The target was an HMA (heavy-metal-associated) domain-containing protein from Treponema, possibly represented here by a single domain. Its binding site combined a helical face with the neighbouring β-strands, and the binder was a nanobody. All structures and binding effects described here were computed, and none should be taken as an experimental result.

Target sequence: MEQKIYVAGMTGSEDEQKTAAAVSAVAGVKRCVVNFEKAQVFVDYDENTADIEKTIRDAISSCGFDVLG

Starting nanobody: EVQLVESGGGLVQPGGSLRLSCAASGRLDNISYMGWYRQAPGKGRELVAGIFVDTGKTGYADSVKGRFTISRDNAKNTLYLQMNSLRPEDTAVYYCAFLGSTRIGGYHEYQAYWGQGTLVTVSS

Predicted starting complex, target first:
């Protein structure tokens, strides 16, 4: 299942990589696509994993970035 | 494909040291980030330390700063985590992960490759 998440606060490729690393660590996440300039994270995940959407958003927030929706 | 194998875990007393190794093989030419993660029982996996491949910059979780050091060898096939002054709260399964990236239009697609994990137990 794929979802778009808007994420503010990323300012370069290192912030993209940090975000992608945190999201990829979430159980059930298969891969992600990040563009810091457009403040977008697209994530492909297993929808059958409990609370995965909240866990993904929490992982992004733990990097110090703001999840907008 | 990237294959990762961790080693170096074990049982150690508080204040002790361990050195973890992560041997990598396969296609390594588009790897952008390398890191150590850990997962304590009943908790999610958390970042411990990472290296940005393009700059060589390192980053650490606040809980391990000054105690843990991430490094890699010059051949770039092996990632290390030197863990000093270990505490019971460091007990976890430790995973290495390599993050590959591919450019797609104006975006980067990221794929994580994980090892199987190595158990570190810090107990008196």
């Amino acid at each position: 299942m794929e979802q778009k998440i808007y994420v503010a606060g990323m300012t370069g490729s290192e912030d993209e990589q940090k975000t992608a690393a945190a999201v990829s660590a979430v159980a059930g996440v298969k891969r992600c696509v990040v563009n810091f300039e457009k403040a977008q994270v697209f994530v492909d995940y297993d929808e059958n994993t409990a609370d995965i959407e909240k866990t993904i958003r929490d992982a992004i927030s733990s990097c110090g970035f703001d999840v907008l929706g | 494909e990237v294959q990762l194998v961790e080693s170096g875990g074990g049982l150690v007393q508080p204040g002790g040291s361990l050195r973890l190794s992560c041997a990598a093989s396969g296609r390594l030419d588009n790897i952008s980030y390398m890191g150590w993660y850990r997962q304590a029982p009943g908790k999610g996996r958390e970042l411990v330390a990472g290296i940005f491949v393009d700059t060589g910059k390192t980053g650490y979780a606040d809980s391990v700063k000054g105690r843990f050091t991430i490094s890699r060898d010059n051949a770039k096939n092996t990632l290390y985590l030197q863990m000093n002054s270990l505490r019971p709260e460091d007990t976890a399964v430790y995973y290495c992960a390599f993050l590959g990236s591919t450019r797609i239009g104006g975006y980067h697609e990221y794929q994580a490759y994980w090892g199987q994990g190595t158990l570190v137990t810090v107990s008196s």

Residues are numbered sequentially along each chain, without an antibody numbering scheme. In the starting model, the nanobody's CDR3 lay along target residues R31 to N35, with H108 and Y110 hydrogen-bonding to the strand's backbone. CDR1, CDR2 and the framework met the helix running from target E14 to A25. Each candidate was made from the best design so far, called the parent, and compared with it.

The first candidate, H108->W in CDR3, was predicted to bind worse. The histidine had hydrogen-bonded to target E16 while its backbone paired with target V34. Tryptophan's larger ring may not have suited that polar site, although the model gave no reliable placement to confirm it.

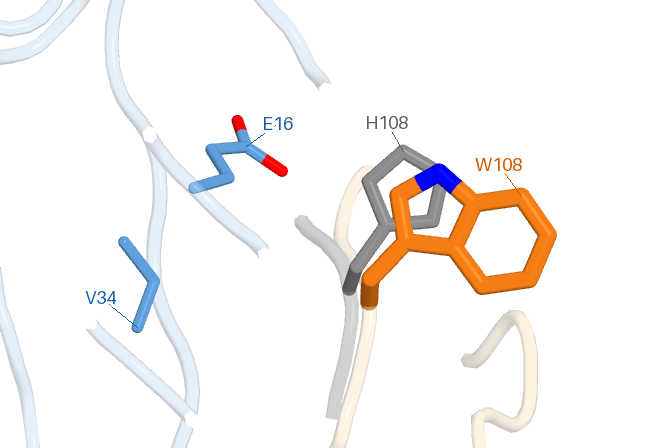
H108->W near target E16 and V34, with the old side chain in gray, the new one in orange and target residues in blue. Here and below, any dashes link polar atoms that lie close in one sampled model; the discussion ignores those that don't recur across predictions.

With F52->L in CDR2, the modelled interaction got weaker. Phenylalanine had rested against target E14 and Q17, and the leucine variant could not be placed with confidence. A flat ring probably covered these long polar side chains better than a branched aliphatic group could.

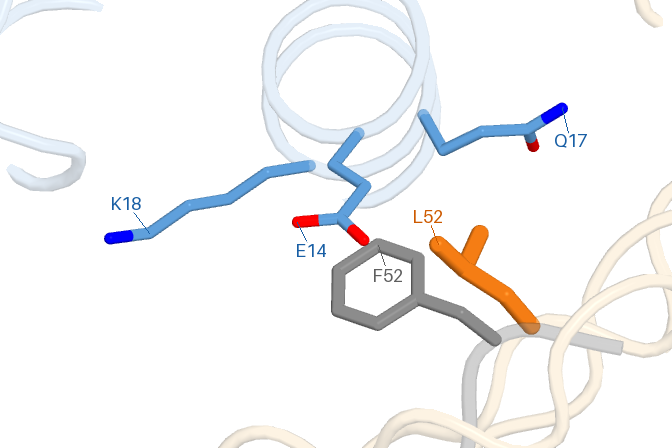
F52->L beside target E14, Q17 and K18.

Pairing F52->K with Q111->I in CDR3 had a negative predicted effect. Lysine offered a charge complementary to target E14 but removed the ring, while isoleucine replaced a glutamine that only grazed target K30 and R31. The resulting complex was uncertain, and the two effects could not be separated.

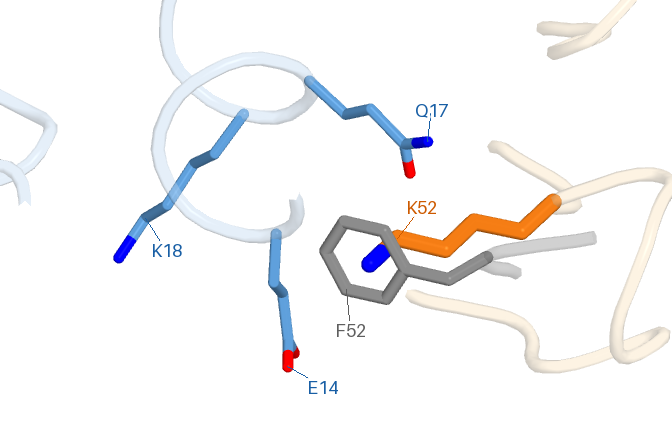
F52->K beside target E14, Q17 and K18.

E109->D in CDR3 was predicted to strengthen binding greatly. Like glutamate, aspartate lay against target R31 and V33 and formed a salt bridge with R31. The shorter side chain may have held that charge pair with less freedom to move, but the unchanged contacts did not explain the gain. This candidate became the parent.

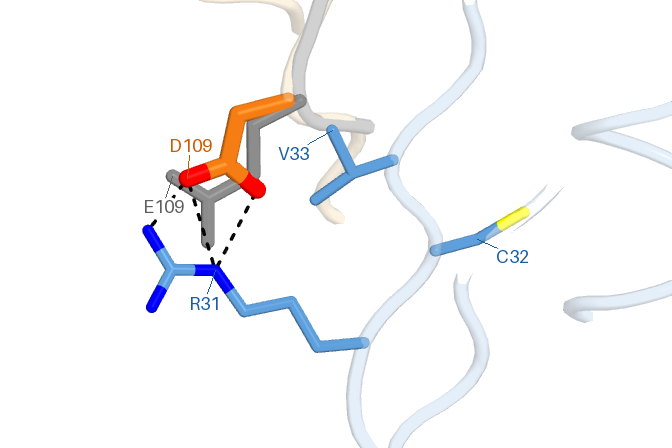
E109->D with target R31, C32 and V33.

Q111->I alone was predicted to be strongly deleterious, and no dependable binding arrangement emerged. The glutamine had no persistent target contact in this parent, so no lost interaction accounted for the result. A β-branched residue may have disturbed the shape of CDR3.

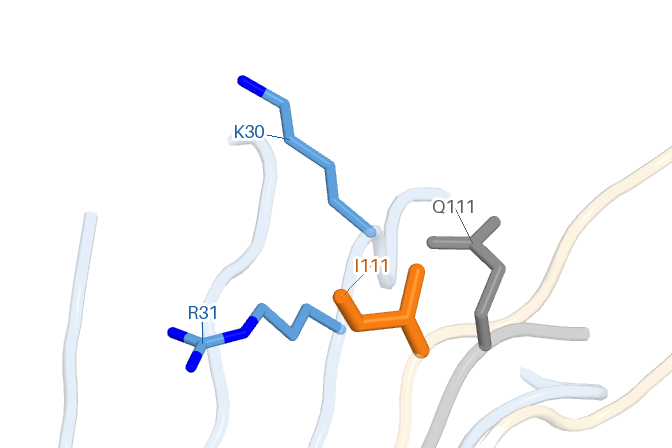
Q111->I near target K30 and R31.

The CDR3 mutations G106->A and A112->L together made the modelled interaction much weaker. The glycine's backbone had hydrogen-bonded to target N35, and the alanine had just brushed target S24. Both mutations added bulk, but with the complex poorly defined, neither could be singled out.

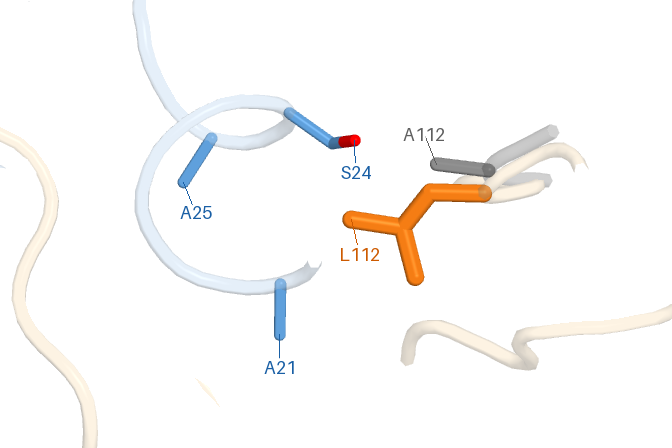
A112->L laid onto the parent's pose, near target A21, S24 and A25.

A candidate combining K57->S in CDR2 with A112->L was predicted to bind far worse. Leucine now reached target S24 and A25, but the salt bridge that K57 made with target E14 in the parent gave way to a faint touch from serine. The added packing may not have made up for the lost charge pair in this setting.

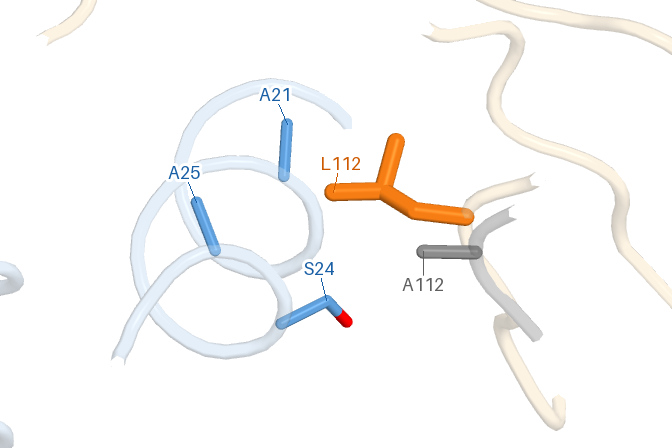
A112->L against target A21, S24 and A25.

S32->R in CDR1 was predicted to be neutral. Arginine leaned on target Q17 as serine had, and its charge found no partner. Framework residue Y37 gained a hydrogen bond to the backbone of target A21 without a net benefit, and the parent was retained.

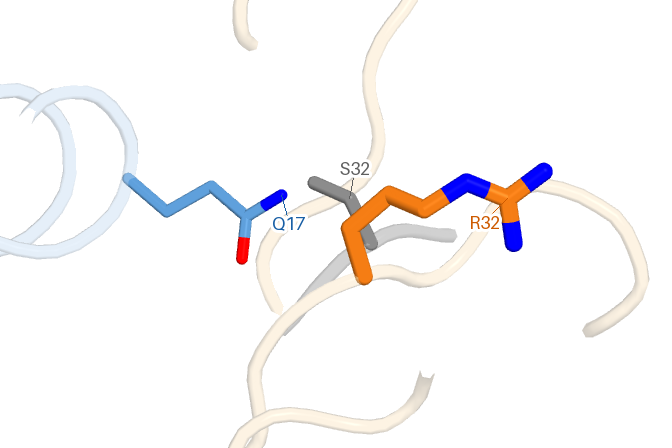
S32->R beside target Q17.

For D109->Q, the predicted effect was strongly negative. Aspartate had contacted target V33 and paired with R31, whereas the glutamine variant lacked a trustworthy pose. Because glutamine is about the size of the original glutamate but uncharged, the result suggested that the negative charge mattered.

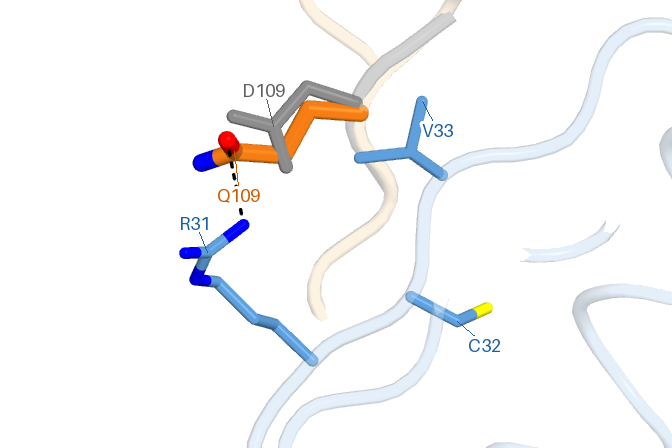
D109->Q with target R31, C32 and V33.

K57->Y was predicted to weaken binding severely. It removed the salt bridge to target E14, and the model could not settle on a complex. Besides lacking the charge, a rigid ring may have fitted poorly where the flexible lysine had reached the carboxylate.

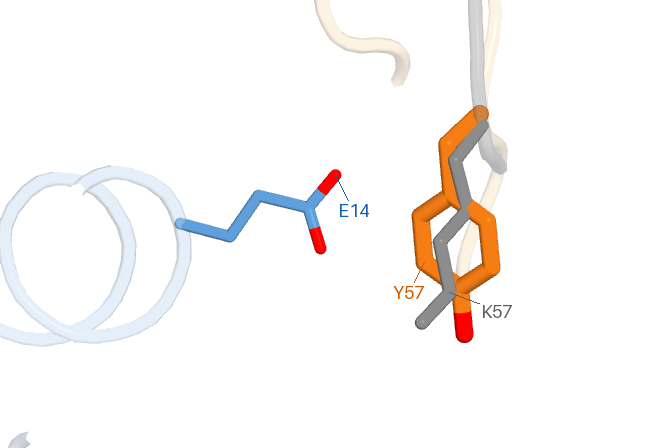
K57->Y laid onto the parent's pose, near target E14.

The next candidate carried Y33->V in CDR1 together with G106->A, D109->E and A112->L, and the set was predicted to be beneficial. The nanobody's new V33 touched target Q17, whereas tyrosine had lain on target A21. A106 kept the backbone hydrogen bond to target N35, E109 kept the salt bridge to target R31, and L112 covered target S24 and A25. Nanobody Y107 also gained contact with target K38.

G106->A and A112->L had fared badly as a pair, so their effect apparently depended on their surroundings. Perhaps removing the tyrosine let the helix sit differently against the leucine, but no mutation was isolated. All four were carried into the new parent.

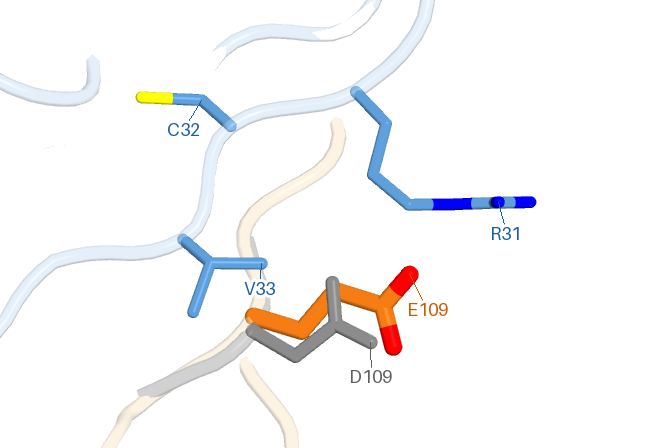
D109->E with target R31, C32 and V33.

When E109->D was combined with L112->F, the modelled interaction became far weaker. The salt bridge to target R31 survived, and phenylalanine extended the contact at position 112 to target A21. However, nanobody V33 and L99 both lost touch with target Q17, and T55 lost its hydrogen bond to target E14. Since aspartate had been favorable earlier, the ring was the likelier cause, possibly by nudging the helix away.

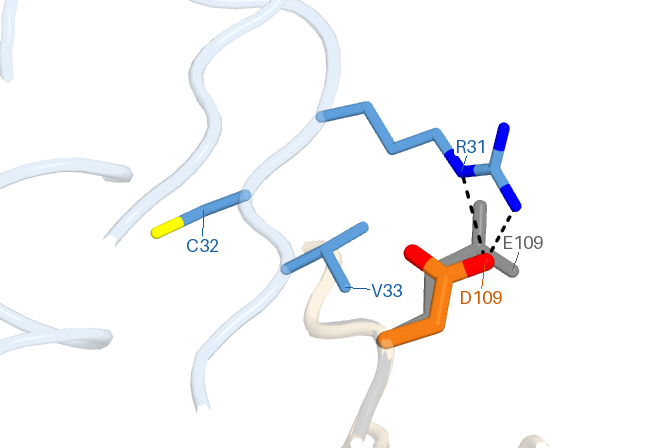
E109->D with target R31, C32 and V33.

A106->S with L112->Y was predicted to bind worse. Serine kept the backbone hydrogen bond to target N35 and added one through its side chain, while tyrosine spread over target A21, S24 and A25. Nanobody V33, T55 and L99 lost the same contacts as with phenylalanine. That recurrence supported the inference that a ring at 112 gained local packing at a cost further along the helix.

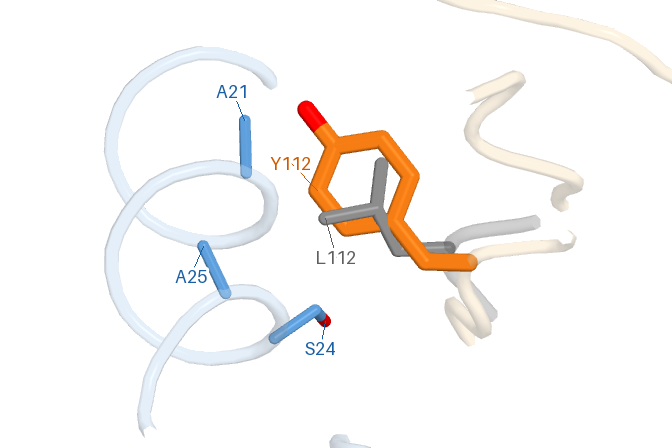
L112->Y against target A21, S24 and A25.

The CDR2 pair F52->K and T55->S had a large negative predicted effect. In the parent, both residues engaged target E14, phenylalanine by packing and threonine by a hydrogen bond. No convincing pose was found for the variant. Serine retained a hydroxyl, which made loss of the ring the more plausible explanation, though the two were not tested apart here.

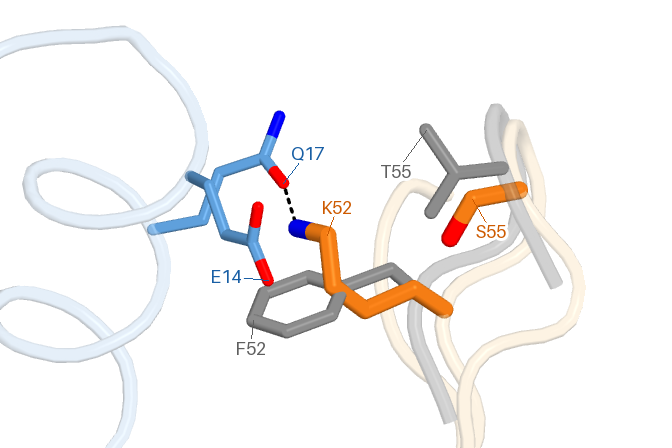
F52->K and T55->S near target E14 and Q17.

K57->S together with G100->S in CDR3 was predicted to strengthen binding. This time S57 made a hydrogen bond to target E14 in place of the salt bridge, so a small neutral donor could apparently serve there. Position 100 had no lasting target contact before or after, and any contribution from it was presumably indirect, perhaps through a stiffer loop. Neither mutation could be credited alone, and both passed into the new parent.

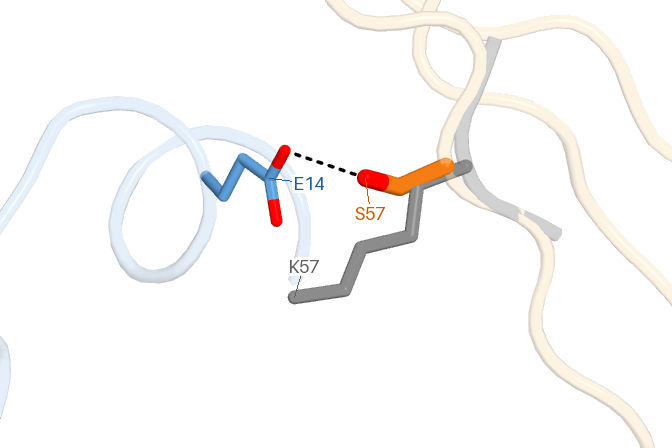
K57->S beside target E14.

F52->Y left the modelled interaction essentially unchanged. Tyrosine lay against target E14 and Q17 just as phenylalanine had, and nanobody Y107 picked up packing against target Q40. In view of the leucine and lysine variants, the ring seemed to be what mattered, with the hydroxyl merely tolerated. The parent kept its phenylalanine.

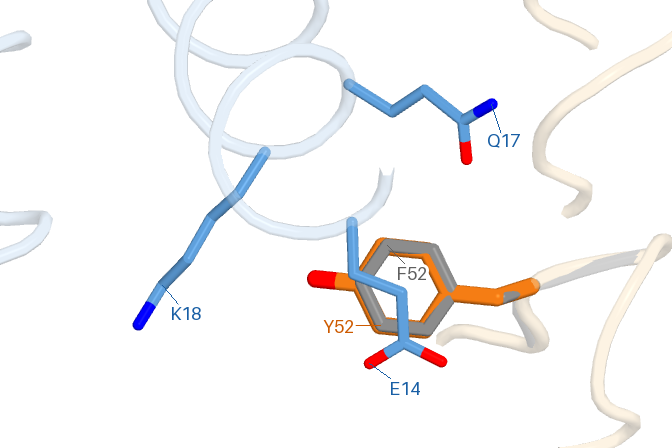
F52->Y beside target E14, Q17 and K18.

The CDR3 mutations L99->A and H108->Y were together predicted to be highly deleterious. Leucine had covered target Q17, A20 and A21, a patch that alanine was probably too short to fill. Tyrosine replaced the histidine bonded to target E16 with a larger ring, as tryptophan had. The model gave no reliable complex, and either change could have been responsible.

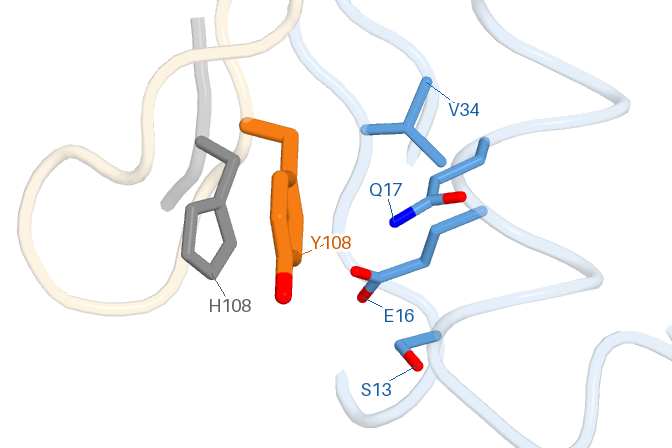
H108->Y near target S13, E16, Q17 and V34.

The best design overall carried Y33->V, K57->S, G100->S, G106->A and A112->L, with position 109 back at its original glutamate. It was predicted to bind far better than the starting nanobody, and its interface was modelled with confidence.

Final nanobody: EVQLVESGGGLVQPGGSLRLSCAASGRLDNISVMGWYRQAPGKGRELVAGIFVDTGSTGYADSVKGRFTISRDNAKNTLYLQMNSLRPEDTAVYYCAFLSSTRIGAYHEYQLYWGQGTLVTVSS

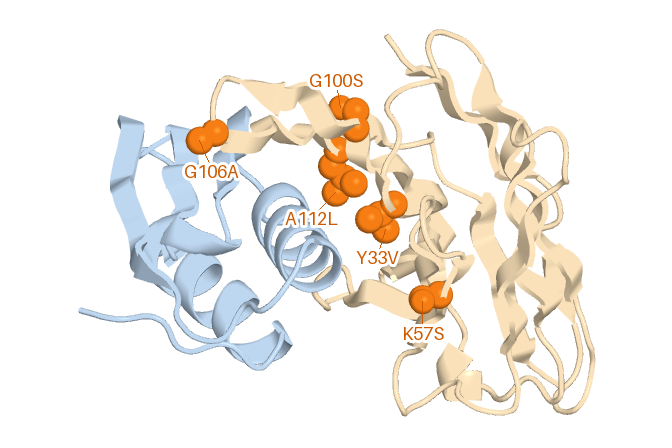
The final complex, with the target in pale blue, the nanobody in pale orange and the side chains that differ from the start as orange spheres.

Against this target, the predictions favored a CDR3 paired with the exposed strand, with the backbones of residues 106, 108 and 110 bonded to target N35, V34 and C32. They favored histidine at 108 for target E16 and an acidic residue at 109 for target R31, with the better length possibly depending on context. Y107 and Y110 were never varied, but stayed central to the interface, the former over target V33, N35, K38 and F42 and the latter bridging strand and helix.

Along the helix, the predictions favored an aromatic ring at 52 and hydrogen-bond donors at 55 and 57 around target E14. The best design placed valine at 33 and leucine at 99 against target Q17, and leucine at 112 over target S24 and A25, although these were judged only in combinations. The changes to avoid, on the same computed evidence, were larger rings at 108, aromatics at 57 or 112, loss of the ring at 52 or the charge at 109, and isoleucine at 111.